# Designing a helical binder for MarR

An arginine stands out from a helix of the target, Marinomonas multiple antibiotic resistance protein MarR, and meets a cluster of aspartates on a 94-residue minibinder. All structures here are computer models of the two proteins together, and all binding outcomes are predicted from them, not measured.

Target sequence: MTLNKQQINEQLFSSIGFLLGRTNHIKDRLLDQYLAQEEITSSQVKVLLILYFMGTQRSSDISKTLSVDGSAMTRMLDRLEKKQLIKRETDLEDRRSTLIQLTEEGRIVTDRAMPFIQTAIDHLVDCLSTQEQQNLQHCLSKIVSSFPSEKFVLSK

Starting binder: MSLSEQLEELKEKSDPEEFAYLEQLIEDAREAYEEYQRLQREADEKFENGEDDDIEEADAQDMEVEDALFDFEDKLNLAIAMFRRLRRLLKAAQ

That arginine is the target's Arg79, a helical turn from Arg75. Each candidate mutates the running best, initially the starting binder, and its mutations carry forward only if it ranks higher.

## The arginine pair and the target's N-terminal region

Does Asp62Arg, replacing the binder aspartate that forms salt bridges with target Arg75 and Arg79, make a better binder? No, it is predicted to be far worse. No reliable model of the complex emerges, probably because the new positive charge repels those arginines.

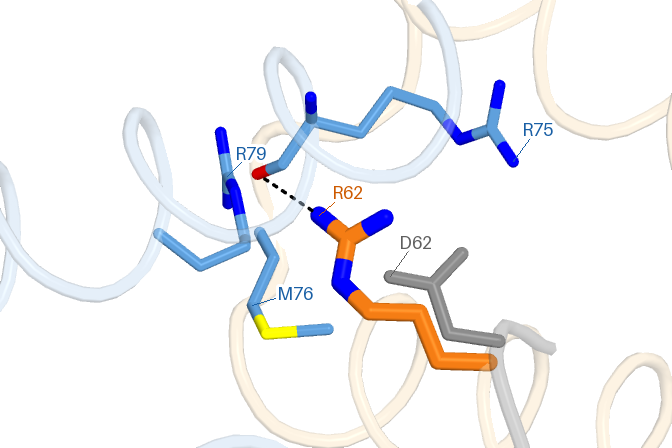
Asp62Arg near target Arg75, Met76 and Arg79, with the old side chain gray, the new one orange and target residues blue. Here and below, any dashes link polar atoms that lie close in one sampled model; the text counts only contacts that most of the models share.

What happens to binding when the binder's Glu18, which rests against target Thr2 and Ile8, takes the mutation Glu18His? It probably stays level. Histidine keeps those contacts and hydrogen-bonds to the target's Leu3 backbone, but binder Tyr21 and Arg85 slip off Ile8, perhaps cancelling the gain.

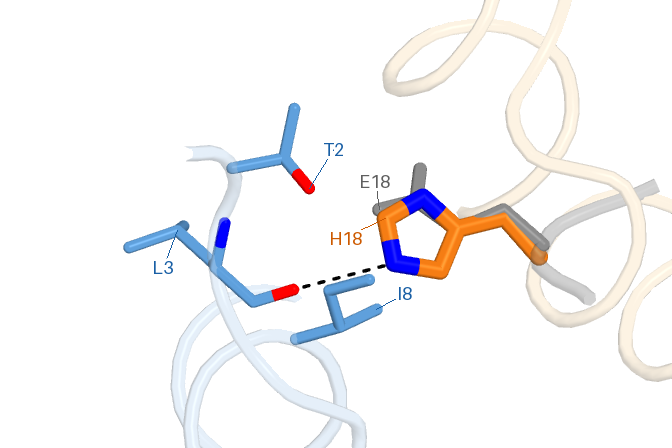
Glu18His with target Thr2, Leu3 and Ile8.

Where does a candidate with Asn77Tyr and Arg85Phe land, given that Asn77 grazes target Gly17 and Phe18, while Arg85 leans on Ile8 and hydrogen-bonds to Gln11? On par with the running best, by prediction. Tyrosine settles against Gly17 and Phe18, and phenylalanine covers Leu3, Ile8 and Gln11 without the hydrogen bond. The added packing brings no evident net benefit.

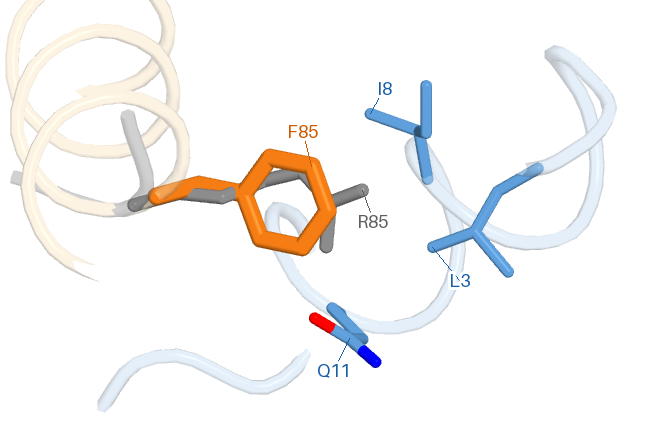
Arg85Phe with target Leu3, Ile8 and Gln11.

## The basic helix and its surroundings

Do Ala43Glu and Ala81Leu, enlarging alanines that touch target Arg75 and Leu12 respectively, make a better binder? No, the models suggest a worse one. Glutamate pairs with Arg75 and leucine stays on Leu12, but binder Asp44 loses its hydrogen bond to Ser71, and Asp52 and Ile55 lose Arg79. Either larger side chain might be disturbing the fit.

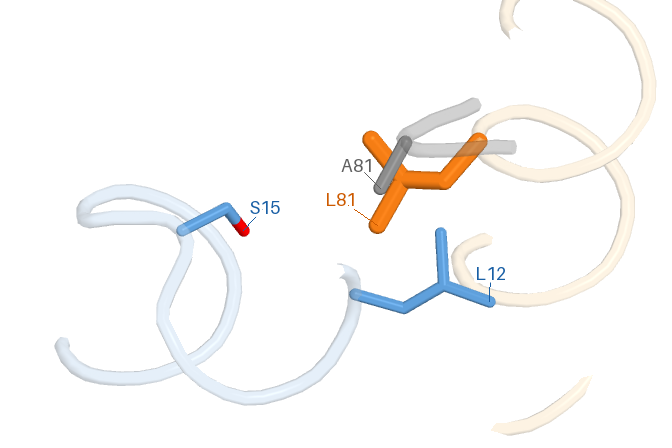
Ala81Leu with target Leu12 and Ser15.

What happens to binding with Asp53Gly, at a binder loop position that has no lasting contact with the target? It is predicted to hold steady. Glycine makes no stable contact either, so this aspartate seems dispensable.

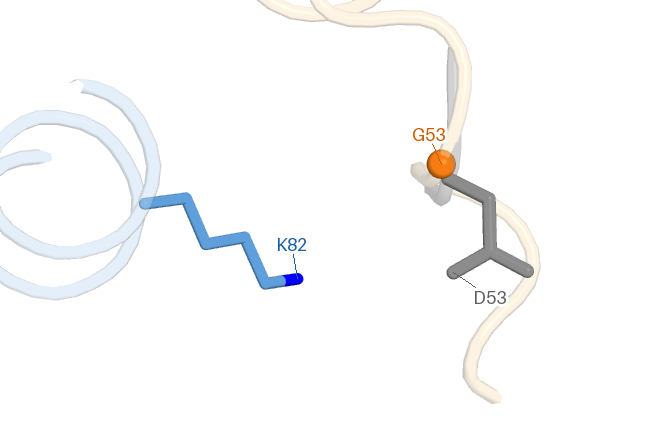
Asp53Gly with target Lys82.

Where does Asp59Leu land, replacing an aspartate that touches target Thr41, hydrogen-bonds to Gln44 and forms salt bridges with Arg79 and Lys83? Below the running best, as modelled. Leucine only brushes Glu39, Ile40 and Thr41, while binder Ile55 and Ala58 leave Arg79. A hydrocarbon side chain appears ill suited to these polar partners.

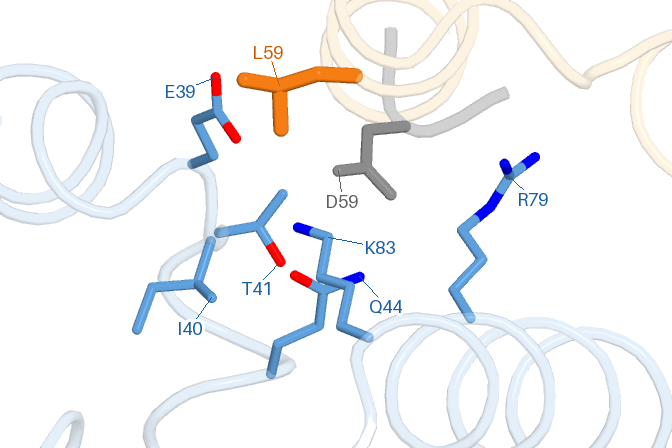
Asp59Leu with target Glu39, Ile40, Thr41, Gln44, Arg79 and Lys83.

## Along the binder's third helix

Do Met63Trp and Ala81Glu make a better binder, when Met63 lies against target Asp32 and Thr41, and Ala81 against Leu12? No, predicted binding is no different. Tryptophan hydrogen-bonds to Asp32 but gives up Thr41, and glutamate trades Leu12 for Ser15. These exchanges may roughly balance.

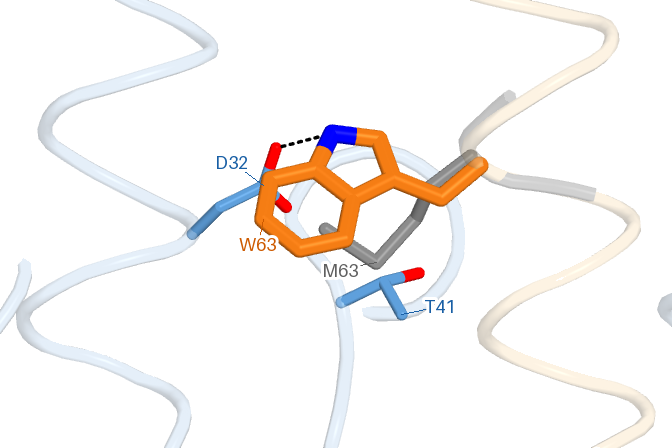
Met63Trp with target Asp32 and Thr41.

What happens to binding when Asp62Gln neutralizes the binder's partner for target Arg75 and Arg79? It probably deteriorates. Glutamine hydrogen-bonds to Arg75, but the salt bridges disappear and binder Ile55 loses Arg79. Polarity alone seems a poor substitute for negative charge here.

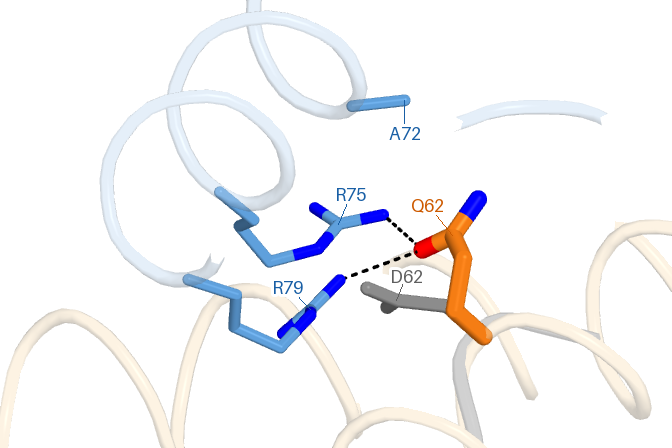
Asp62Gln with target Ala72, Arg75 and Arg79.

Where does Asp74Ser land, shortening a residue that sits against target Phe18 and forms a salt bridge with Arg22? About level with the running best in the predictions. Serine loses the bridge and hardly reaches Phe18, while binder Phe70 picks up Gly21. This charge pair apparently matters less than those at Asp62.

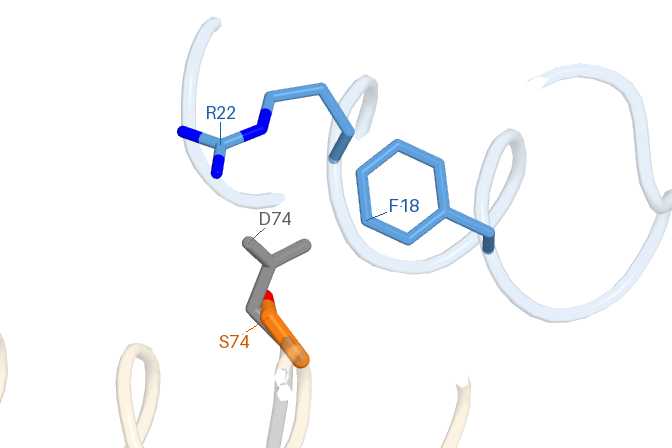
Asp74Ser with target Phe18 and Arg22.

Do Ala58Val and Asp62Arg make a better binder, when Ala58 touches target Arg79 and Asp62 pairs with Arg75 and Arg79? No, a far worse one is predicted, with no trustworthy docking arrangement. Asp62Arg did this alone, so charge repulsion is a plausible explanation. Valine offers no rescue, and its own effect is unknown.

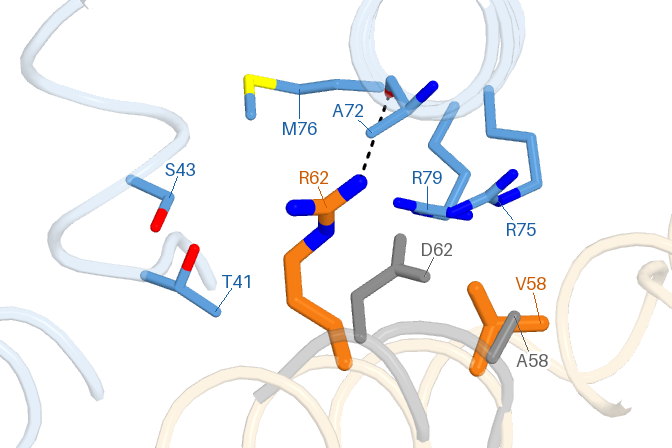
Asp62Arg and Ala58Val with target Thr41, Ser43, Ala72, Arg75, Met76 and Arg79.

## The margins of the interface

What happens to binding with Glu18Gln and Gln40Asn, where Glu18 touches target Thr2 and Ile8, and Gln40 skims Asp69, Ser71, Ala72 and Arg75? It probably stays level. Gln18 keeps only Ile8, while Asn40 hydrogen-bonds to Ser71 and Arg75. Such bonds may add little when water can satisfy the same groups.

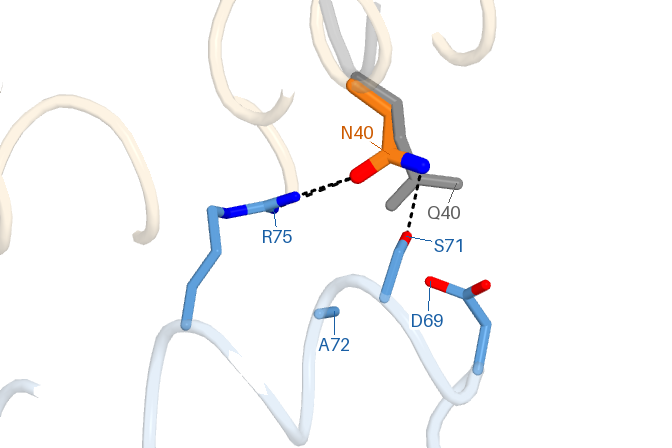
Gln40Asn with target Asp69, Ser71, Ala72 and Arg75.

Where does Arg85Leu land, replacing the arginine that leans on target Ile8 and hydrogen-bonds to Gln11? Above the running best, by prediction, and it carries forward. Leucine gives up Gln11 and nestles against Leu3 and Ile8, while binder Glu18 gains a hydrogen bond to the Leu3 backbone. A compact nonpolar side chain likely suits this greasy patch. Phenylalanine also reached Leu3 without a gain, though it came with Asn77Tyr.

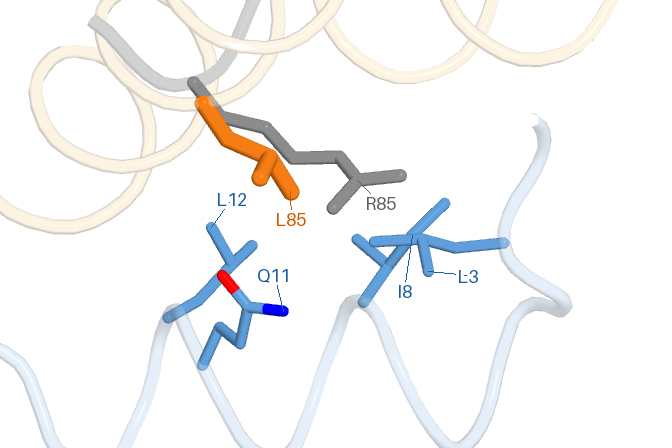
Arg85Leu with target Leu3, Ile8, Gln11 and Leu12.

## The binder's acidic cluster

Does Asp59Asn make a better binder, altering the residue that meets target Thr41 and Gln44 and forms salt bridges with Arg79 and Lys83? No, it is computed to be worse. Asparagine keeps Thr41 and the Gln44 hydrogen bond, but the bridges go, and binder Ile55 leaves Arg79. With shape nearly unchanged, the missing charge is the likely cause.

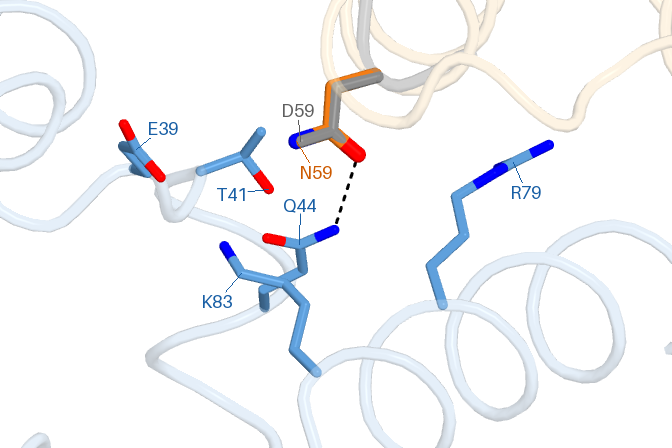
Asp59Asn with target Glu39, Thr41, Gln44, Arg79 and Lys83.

What happens to binding with Tyr36Phe and Asp62Leu, where Tyr36 grazes target Asp69 and Asp62 pairs with Arg75 and Arg79? It is predicted to deteriorate sharply. Phenylalanine finds no steady partner, leucine touches Met76 instead of the arginines, and binder Ile55 and the Asp59 salt bridge both lose hold of Arg79. Earlier results at position 62 point to the lost charge, though Tyr36Phe may contribute.

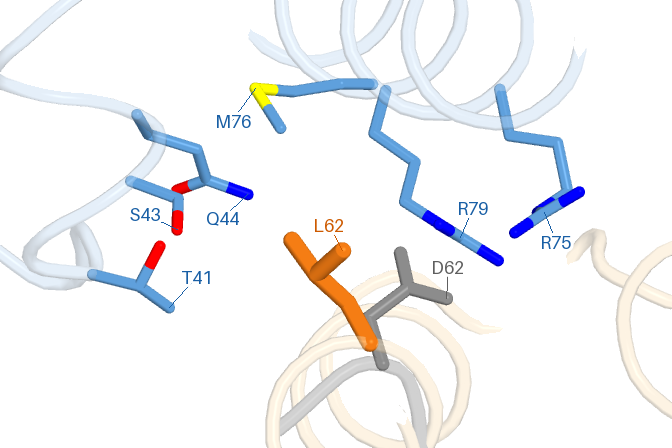
Asp62Leu with target Thr41, Ser43, Gln44, Arg75, Met76 and Arg79.

## The N-terminal patch and the polar center

Where does a candidate with Glu18His and Leu89Met land, when Glu18 touches target Thr2 and hydrogen-bonds to the Leu3 backbone, and Leu89 just reaches Met1 and Leu3? Above the running best in the models, so both mutations are kept. Histidine retains that bond and lies against Thr2, Leu3 and Ile8, methionine rests on Leu3, and binder Glu73 gains a hydrogen bond to His25. Fuller coverage of Leu3 may explain the gain. Glu18His alone was neutral before Leu85 arrived, and neither mutation can be credited separately here.

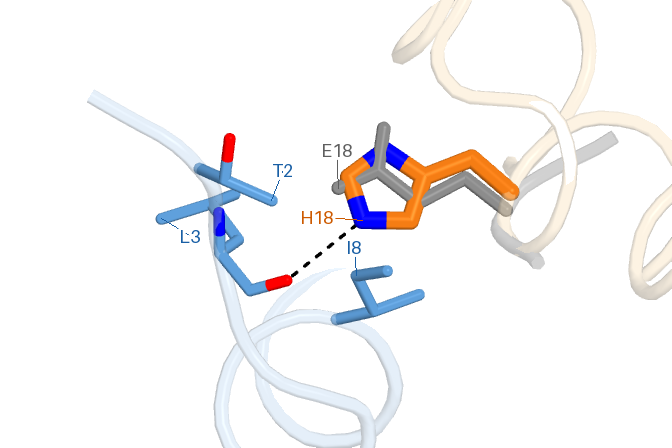
Glu18His with target Thr2, Leu3 and Ile8.

Do Gln40His and Asp59Glu make a better binder, when Gln40 skims target Asp69, Ser71, Ala72 and Arg75, and Asp59 engages Thr41, Gln44, Arg79 and Lys83? No, the prediction is worse. Histidine hydrogen-bonds to Asp69 and Ser71. Glutamate keeps Gln44 and Lys83 but loses Thr41 and Arg79, and binder Asp52 loses a salt bridge to Lys82. The longer acid may misplace its charge, although the histidine could share responsibility.

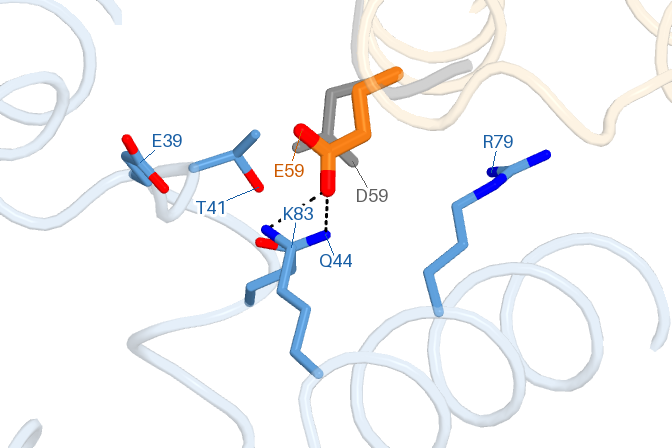
Asp59Glu with target Glu39, Thr41, Gln44, Arg79 and Lys83.

What happens to binding with Tyr21Arg and Ala58Asp, where Tyr21 lies across target Lys5, Ile8 and Asn9, hydrogen-bonding to the last, and Ala58 touches Arg79? It probably weakens. Arginine keeps only the Asn9 hydrogen bond, and aspartate touches Arg79 without forming a salt bridge. Lost aromatic packing is a plausible cause, but the mutations are not tested apart.

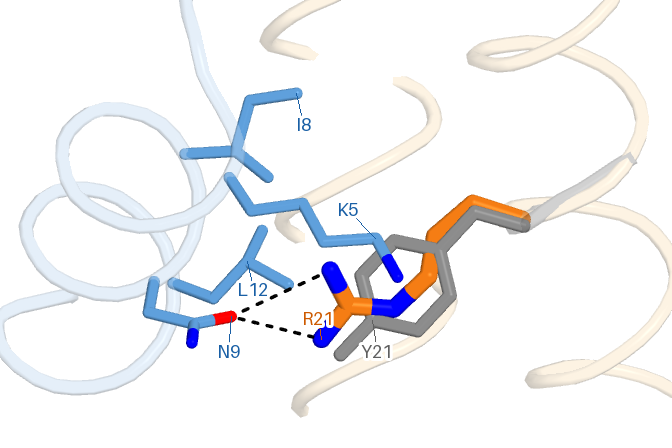
Tyr21Arg with target Lys5, Ile8, Asn9 and Leu12.

## The whole interface

The best design carries Glu18His, Arg85Leu and Leu89Met. It is predicted to bind far better than the starting binder, and its interface is modelled with confidence.

Final binder: MSLSEQLEELKEKSDPEHFAYLEQLIEDAREAYEEYQRLQREADEKFENGEDDDIEEADAQDMEVEDALFDFEDKLNLAIAMFRLLRRMLKAAQ

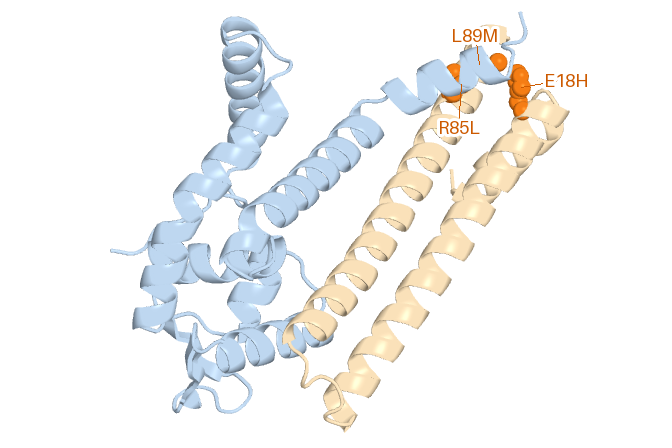
The final complex, with the target pale blue, the binder pale orange and side chains that differ from the start as orange spheres.

What does this target want from a binder? The predictions favor aspartates at binder positions 59 and 62, facing target Arg75, Arg79 and Lys83. Every candidate that replaces either fares worse, so avoid neutral side chains there and, above all, positive charge at 62. Even glutamate at 59 is doubtful.

At the other end, the models favor covering target Leu3 and Ile8, with leucine at 85 and the combination of His18 and Met89. Binder Tyr21 is probably worth keeping, while Leu78 and Met82, never varied, extend the packing onto target Leu12. Positions 53 and 74 tolerate smaller, uncharged residues. Extra polar contacts from positions 40, 43 and 63, tried only alongside other mutations, bring no predicted gain.